The target was a bacterial radical SAM protein.

Target sequence: MTHSLHREGNLESLERDYVLFIYPARGFNYKGSAPKVRHLVELLYQAGPVNMIPTSLRRNMYSGVTNEEILESITVEGTRVYSVFNDREKLKQALILLKEADEGISIMVSGITDRVRELTAELGINPHMINLSLGIHGRTDRLAPADIRQFTTMCGHGVVSPHLVKDMLRRVKTGKVSAWDGSVLLAEPCTCGIFNPCRSAELLREKSPLYTVDRW

Starting binder: DELLEFIKKTILTARYYDDEEKNITLFKDGDKIYAEDDDGNIVEISEELFNALIEAAKKHLFSTMQVYGPAN

Computed backbone of the complex, before any changes:
């Protein structure tokens, strides 16, 4: 199920969408990981992610949680942190800071393969693991339309529903909700913090004028 | 060829009652290279195939890479 971090969209949109994971590995670096993870989160704040939450909380960055509350929640060994960047240079800054800190905690990045490989090459990093999608299989005739999946695949747990996306497209089209506010509402169910509200707002602005109930 | 059969088997075993993204993890362990499916089945692959898959993936696929941490 962790493979659901593989977002769908066109390349232009996806180039501004990265997930960065602070990911302690069971059996390798769980012991003493909480203070190390807190240190790495402090460094992430310097780089400016557009979404972030530790797995010790079930609330994302837009639910009223303060930075202090996030840091204080990281008390259990093995706590993971998921974060989202919409800017390649901010992601690069984050990776530099985390690599220099050298805490021994695994760091993973999801993004367009080409763009992540370019970043790792610039930083002298040789990744030893890559997870690739082989596509969606099985009952594919029941999948939401591709335009809707560009939103729903921004949550790896599948909790941003197609119905919520359609409702938000309609509300943005009719001017009841701004694209940004609609994106914050879409992010709300994704408690792990990997939803990208900036990319979502761009998608809502692009797609909401075209939305119709019958077509979508 | 071994990777293709591995991929086909992985896709075939997951077909009933759900629509599911299928993944493959490519990783190095010492001087050997492996592919692992979502069910934990592992097959050794050549470095040539590993490099070809990475090059193909660079252009079009969202992927997840370990960029820091324990090295093999």
């Amino acid at each position: 199920m962790t493979h659901s971090l593989h977002r769908e969209g066109n390349l232009e949109s996806l180039e501004r969408d990265y997930v960065l994971f602070i990911y302690p590995a069971r059996g390798f670096n769980y012991k003493g990981s909480a203070p190390k993870v807190r240190h790495l989160v402090e460094l992430l704040y310097q780089a400016g992610p557009v979404n972030m939450i530790p797995t010790s909380l079930r609330r994302n960055m837009y639910s009223g949680v303060t930075n202090e509350e996030i840091l204080e929640s990281i008390t259990v060994e093995g706590t993971r942190v998921y974060s989202v960047f919409n800017d390649r240079e901010k992601l690069k800054q984050a990776l530099i800071l985390l690599k220099e800190a050298d805490e021994g905690i695994s760091i993973m990045v999801s993004g367009i393969t080409d763009r992540v490989r370019e970043l790792t090459a610039e930083l002298g990093i040789n990744p030893h693991m890559i997870n690739l999608s082989l596509g969606i299989h099985g009952r594919t005739d029941r999948l939401a339309p591709a335009d809707i999946r560009q939103f729903t695949t921004m949550c790896g747990h599948g909790v941003v529903s197609p119905h919520l996306v359609k409702d938000m497209l309609r509300r943005v089209k009719t001017g009841k909700v701004s694209a940004w506010d609609g994106s914050v509402l879409l992010a709300e169910p994704c408690t792990c913090g990997i939803f990208n509200p900036c990319r979502s707002a761009e998608l809502l602005r692009e797609k909401s004028p075209l939305y119709t109930v019958d077509r979508w | 060829d071994e990777l293709l059969e591995f991929i086909k088997k992985t896709i075939l075993t997951a077909r009933y009652y759900d629509d599911e993204e299928k993944n493959i993890t490519l990783f190095k362990d010492g001087d050997k290279i492996y592919a692992e499916d979502d069910d934990g089945n592992i097959v050794e692959i050549s470095e040539e195939l590993f490099n070809a898959l990475i090059e193909a993936a660079k252009k079009h696929l969202f992927s997840t890479m370990q960029v820091y941490g324990p090295a093999n």

All structures and effects described here came from a prediction model, and real binding may differ.

Per the model, K22L+D38T+Y68R moved binding neither up nor down from the starting design, which remained the parent. On the binder's last strand, Y68 had hydrogen-bonded to target D102 and lain against G104, I105 and I107. Arginine formed a salt bridge with D102 but let go of G104 and I105, perhaps an even trade. Binder L22 added a contact with target L134, while loop position 38 stayed off the interface.

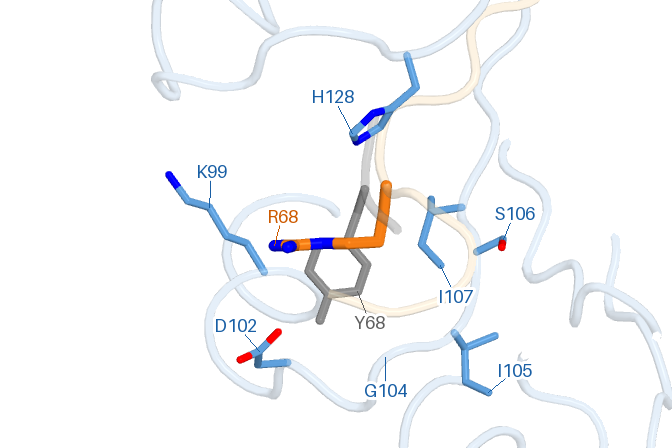
Y68R beside target D102, G104, I105 and I107, with the old side chain in gray, the new one in orange and the target's residues in blue. Here and below, any dashes link polar atoms that lie close in one sampled model; the text goes by what most predictions agree on, which may be fewer bonds.

Once I7F was in the sequence, predicted affinity was lower, and the edit was dropped. Binder I7 sat in a loop with no lasting hold on the target, and the mutant could not be placed reliably, so no contacts could explain the loss.

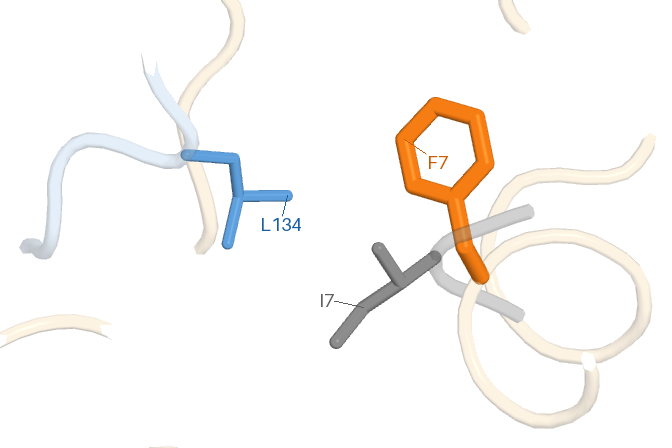
I7F, shown with target L134.

Y68L improved predicted binding and was carried forward. Leucine kept the backbone pairing with target I107 but gave up the tyrosine's hydrogen bonds to D102 and G104, settling instead among target L98, K99, I107 and I125. Since tyrosine and arginine had both reached for D102, this position seemed to gain more from the neighbouring nonpolar patch than from the acid.

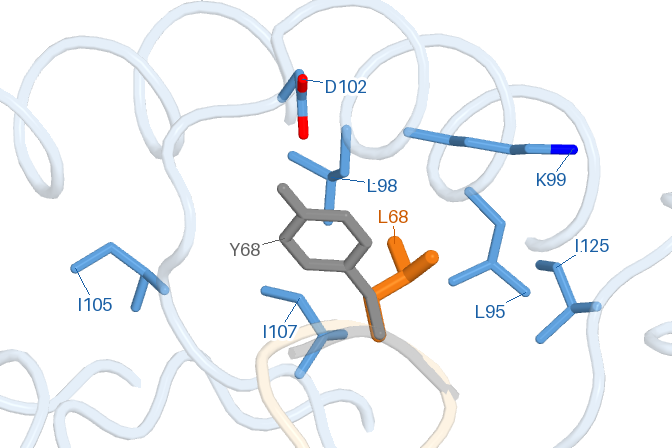
Y68L among target L98, K99, D102, I107 and I125.

For L3Y, the predicted outcome was a large gain of affinity, and this mutant became the parent. In the binder's N-terminal loop, L3 had made no steady contact, whereas the tyrosine lay against target R117, a good partner for an aromatic ring. The binder also shifted, bringing its F6 onto target N126 and its I7 onto target M129 and I130, while its E20 and E21 lost contacts. The gain probably reflected recruitment of the whole N-terminal stretch.

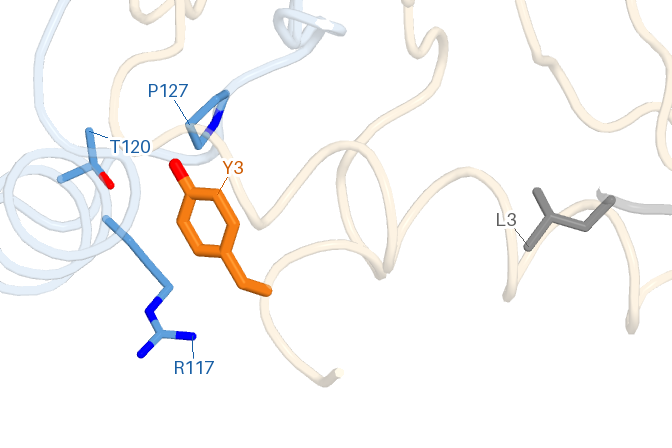
L3Y near target R117, T120 and P127, with the old binder laid onto the new pose.

With F62W, modelled binding deteriorated, so the parent was kept. On the last strand, binder F62 nestled among target R7, L14, D17 and S110 through I112. Tryptophan retained these neighbours, reached target L5 and hydrogen-bonded to the backbone of S4. However, binder H60 moved from target L5 and H6 to L134, and binder I11 left target M129, so the larger ring may have cost more nearby than it gained locally.

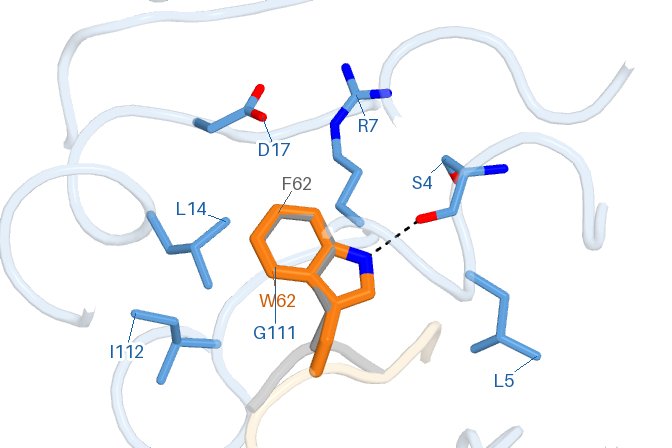
F62W among target S4, L5, R7, L14, D17 and I112.

The predicted binding outlook for T10Y+L61N+M65I was negative, and the mutant was set aside. Binder position 10, on the first strand, moved from target I130 to L134. Loop residue 61 exchanged target L14 for L11, and the branched I65 lacked methionine's contact with target T113. The binder shifted and lost contacts recently made by its Y3, F6 and I7, a plausible cost that could not be assigned to any one edit.

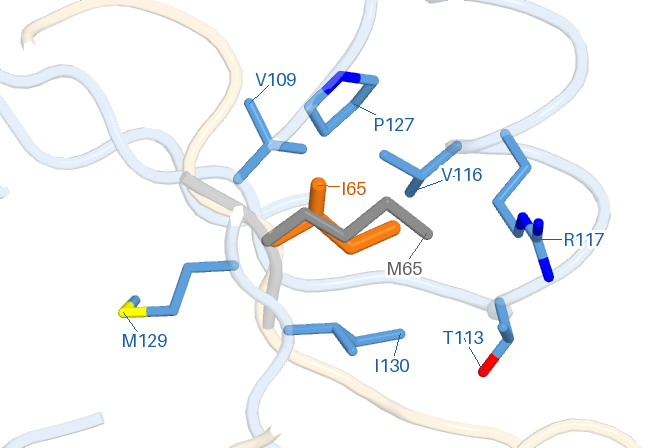
M65I beside target T113, V116, P127 and I130.

By the model's estimate, T10M+L61Y+V67L sent binding far below that of the parent, which was retained. Binder L67 reached further, to target L95, I125 and P127, but Y61 lost a hydrogen bond to target T113, and M10 moved from target I130 to L134. Again the pose changed and N-terminal contacts fell away. Both this mutant and the previous one had put a longer side chain at position 10, though both had also altered position 61.

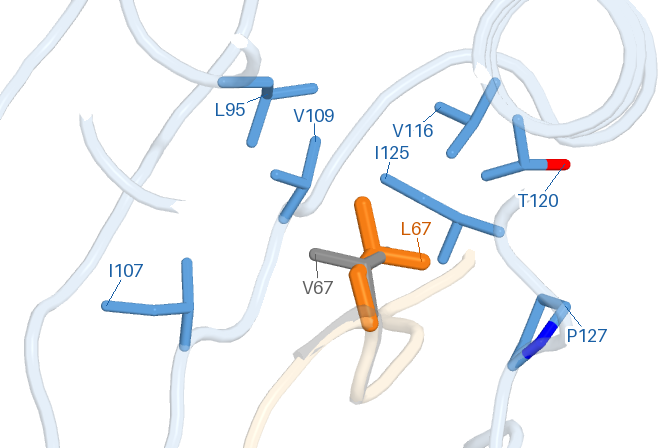
V67L among target L95, V109, T120, I125 and P127.

With T10I+N72Q in place, expected affinity was higher, and both edits were carried forward. Isoleucine, beta-branched like threonine and well suited to a strand, stayed on target I130 and extended to the equally nonpolar L132. At the binder's C-terminus, the longer Q72 kept target F28 and added a hydrogen bond to S106. Binder K9 also gained backbone pairing with target H128. Either edit, or both, could have been responsible.

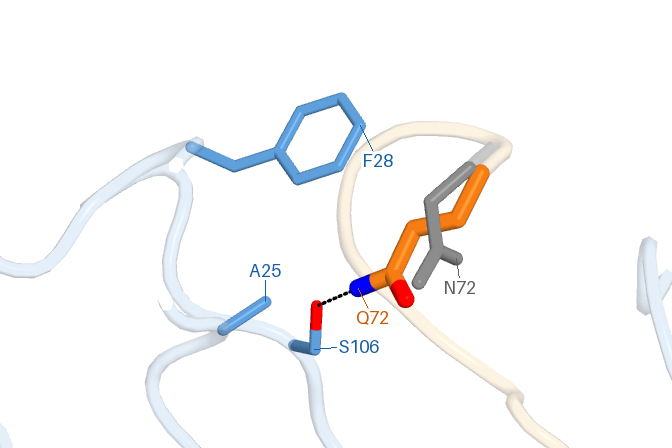
N72Q beside target A25, F28 and S106.

I7T+L12Y weakened predicted binding and was not kept. Binder I7 had covered target P127 through I130, but the smaller, polar threonine touched only M129. On the first strand, Y12 met the same target leucines, L132 and L134, as its predecessor. The contacts pointed to lost nonpolar coverage at position 7, although neither edit was tried alone.

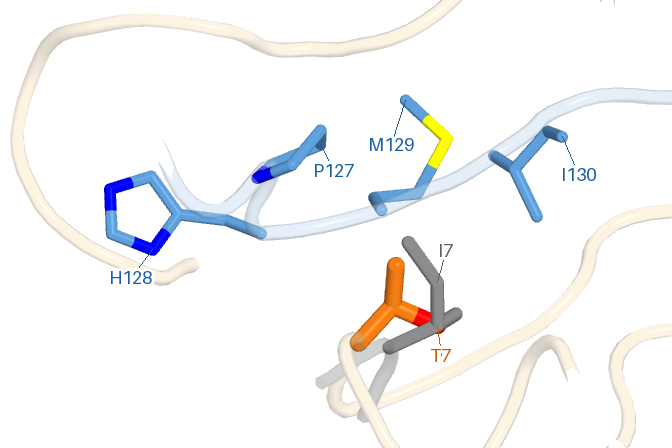
I7T alongside target P127, H128, M129 and I130.

The prediction for I10S+Y16F+Y17S was a large loss of affinity, leaving the parent in place. Binder S10 abandoned target I130 and L132 and merely grazed L134, while F16 lost target H137. Binder Y17 had paired with the backbone of target H137 and rested against R139, R142 and L143, whereas serine only brushed R139. Replacing two substantial side chains with serine probably removed too much packing, and the pose shifted as well.

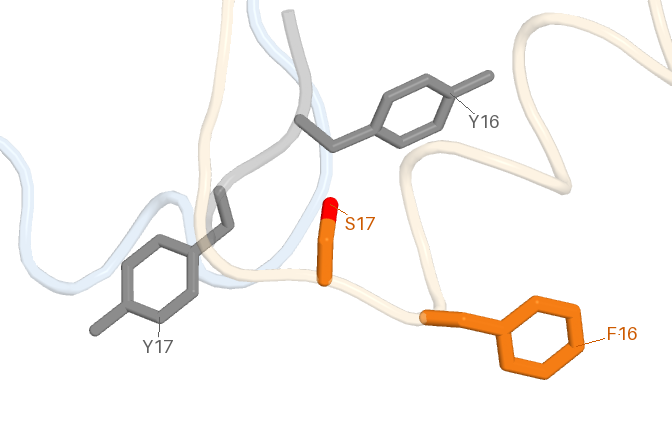
Y17S and Y16F, with the old binder laid onto the new pose and no target residue near enough to draw.

With Y3D+T13S+H60S, computed binding deteriorated sharply, and the mutant was discarded. Binder D3 made a salt bridge to target R117 but lost the ring's packing against T113 and I130. Binder S13 kept its hydrogen bonds yet, lacking threonine's methyl group, lost target L5 and H6. Binder S60 held only target S133, giving up H6 and hydrogen bonds to the backbone of L5 and R7. The new charge pair apparently could not repay these combined losses.

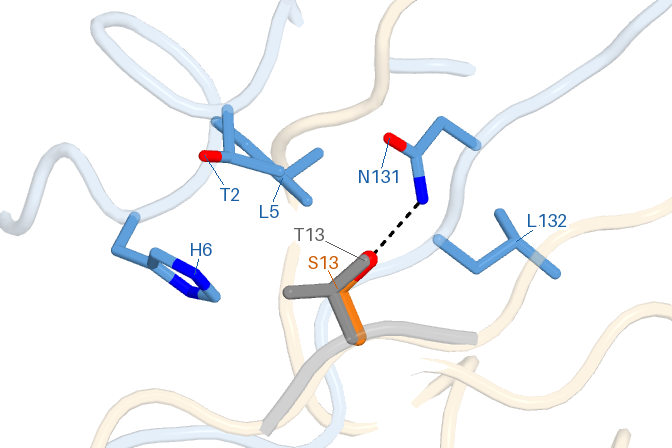
T13S near target L5, H6, N131 and L132.

Tried on the current parent, F62W again had a negative outlook for predicted binding and was dropped. The indole made the same additions at target S4 and L5, while binder I10 lost target L132, binder L61 lost target L14 and binder M65 lost target R117. As before, the cost seemed to fall on other binder residues.

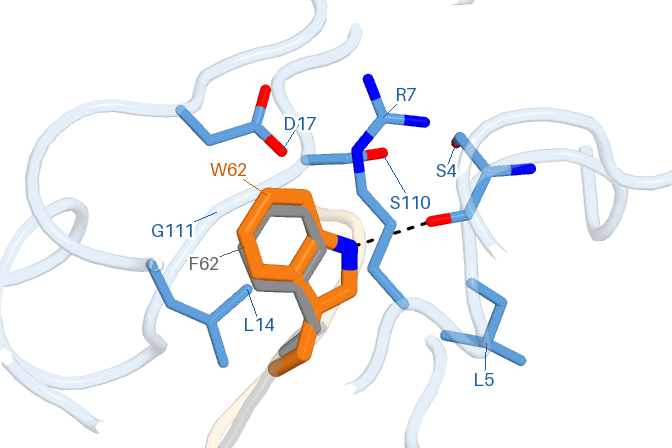
F62W beside target S4, L5, R7, L14, D17 and S110.

According to the model, S63D moved binding downward, so serine stayed. On the last strand, binder S63 had hydrogen-bonded to target T113 and touched I130. Aspartate kept that bond, exchanged I130 for L132 and added a hydrogen bond to the backbone of target S133. Placing a charge beside these nonpolar residues, with no salt bridge to offset it, may have outweighed the extra bond.

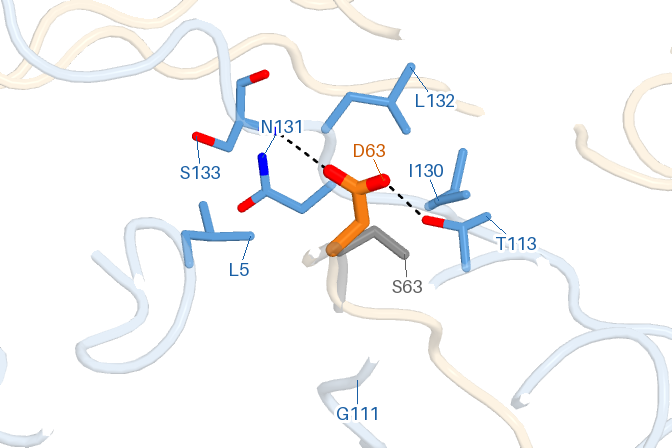
S63D among target G111, T113, I130, L132 and S133.

Once E21S was introduced, predicted affinity was essentially unchanged, and the parent was kept. On the binder's second strand, E21 had hydrogen-bonded to target T2 and H6, while serine made no lasting contact. Those bonds seemed to be worth little, as is common where water competes for polar groups.

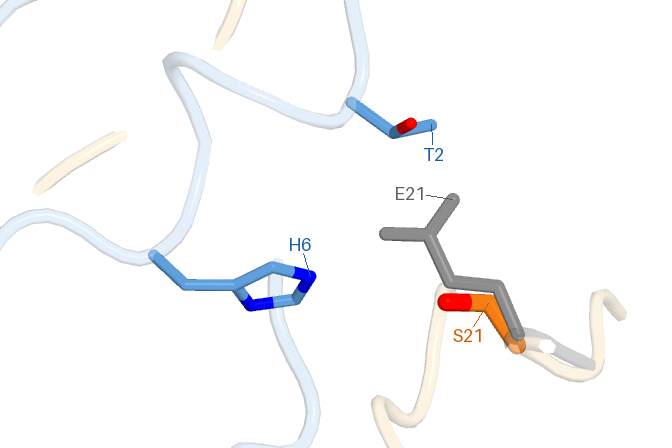
E21S near target T2 and H6.

L12W+Q66S greatly weakened modelled binding and was not carried forward. Binder L12 had rested on target L132 and L134, but the bulky tryptophan found no stable contact. On the last strand, S66 still paired with the target's backbone but no longer reached target M108. The binder shifted, and its Y3 and F6 lost contacts. Either edit could have unsettled the pose.

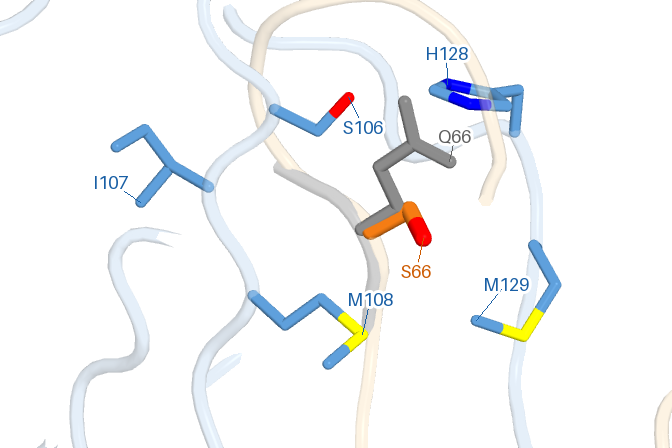
Q66S beside target M108, H128 and M129.

For I7M, the predicted outcome was no real change in affinity, and the parent stood. Methionine covered the same target stretch as isoleucine, P127 through I130, suggesting that this loop position could accept aliphatic side chains of different shapes. Binder F6 lost target N126 and binder I10 lost target L132, without evident cost.

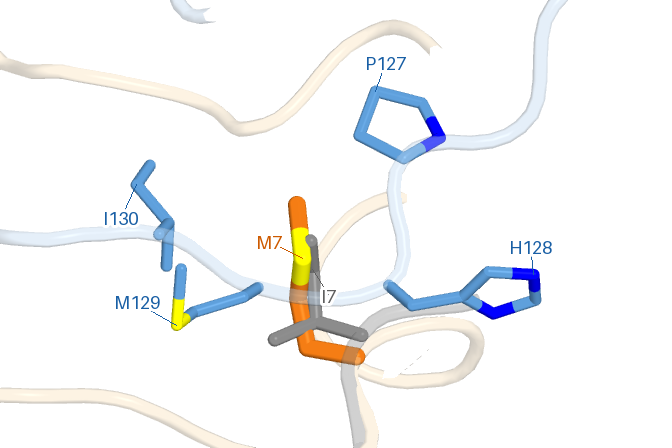
I7M alongside target P127, H128, M129 and I130.

With F6M+I7V+F62W, predicted binding improved over the parent, and all three edits were kept. Binder M6 held target R117 but not N126, and V7 held target P127 through M129 but not I130. Binder W62 again reached target S4 and L5, and this time ceded target I112 to binder L61. Since F62W alone had twice fared worse, the smaller loop residues may have let the binder accommodate it, or may have helped in spite of it. The contacts did not settle which.

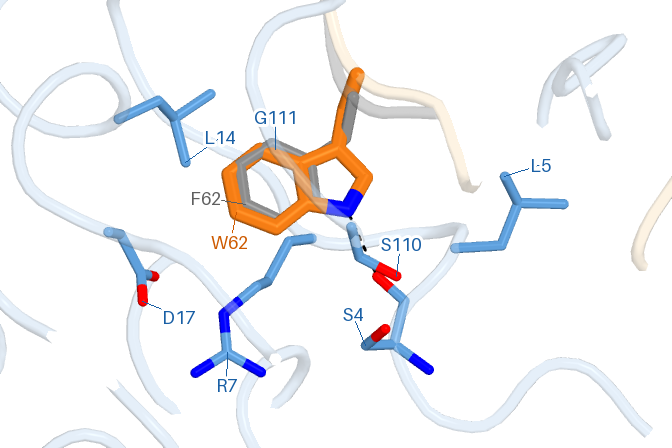
F62W among target S4, L5, R7, L14, D17 and G111.

The modelled binding outlook for Q66E was neutral, so glutamine stayed. Glutamate, nearly the same shape, preserved the contacts with target M108, H128 and M129 and added a hydrogen bond to S106. That bond may only have offset the cost of drawing a charge out of water.

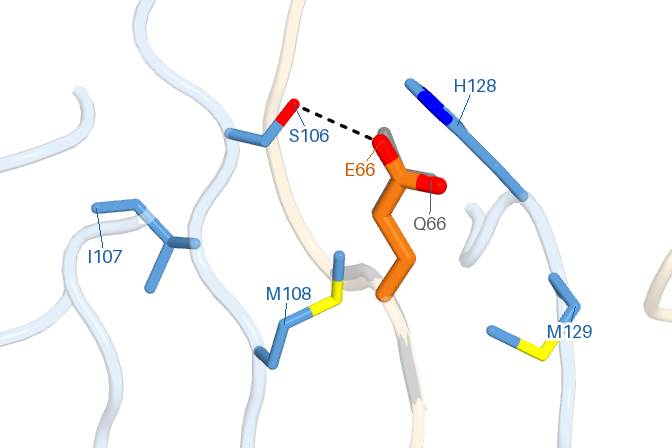
Q66E beside target S106, M108, H128 and M129.

The best design overall carried L3Y+F6M+I7V+T10I+F62W+Y68L+N72Q. It was predicted to bind far better than the start, with a confidently modelled interface.

Final binder: DEYLEMVKKIILTARYYDDEEKNITLFKDGDKIYAEDDDGNIVEISEELFNALIEAAKKHLWSTMQVLGPAQ

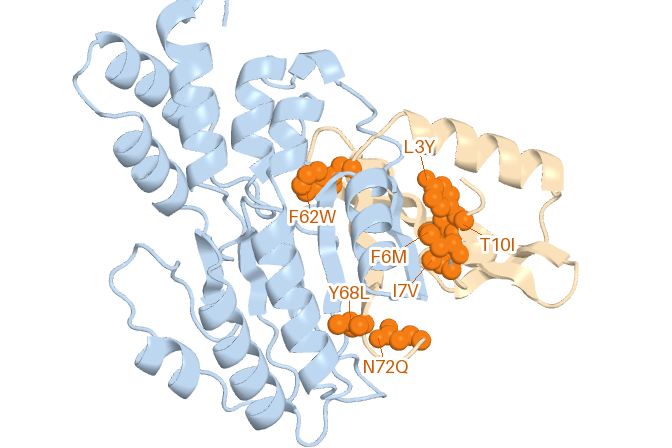
The whole final complex, with the target in pale blue, the binder in pale orange and the side chains that differ from the start as orange spheres.

Taken together, the predictions favored a binder that paired two strands with the target's backbone: residues 9 to 15 along target I130 to H137, and residues 63 to 68 along target I107 to G111 and H128 to N131. Side chains mostly did best as well-fitted nonpolar cover. That meant leucine at binder position 68 against target L98, I107 and I125, isoleucine at 10 and leucine at 12 over target I130, L132 and L134, and an aliphatic residue at 7. Tyrosine at 3 gave the largest single gain, apparently by bringing the N-terminal loop onto the target. Position 63 preferred neutral serine to aspartate, and position 62 held an aromatic ring, with tryptophan favored only alongside M6 and V7.

The predictions disfavored mutants that stripped packing from binder Y3, I10, T13, Y17 or H60, or put longer or bulkier residues at 10 or 12, although those edits were seen only in combination. Extra hydrogen bonds and salt bridges were not enough to raise predicted affinity, and most of the large losses came with a shift that broke the N-terminal loop's contacts with target R117 and N126.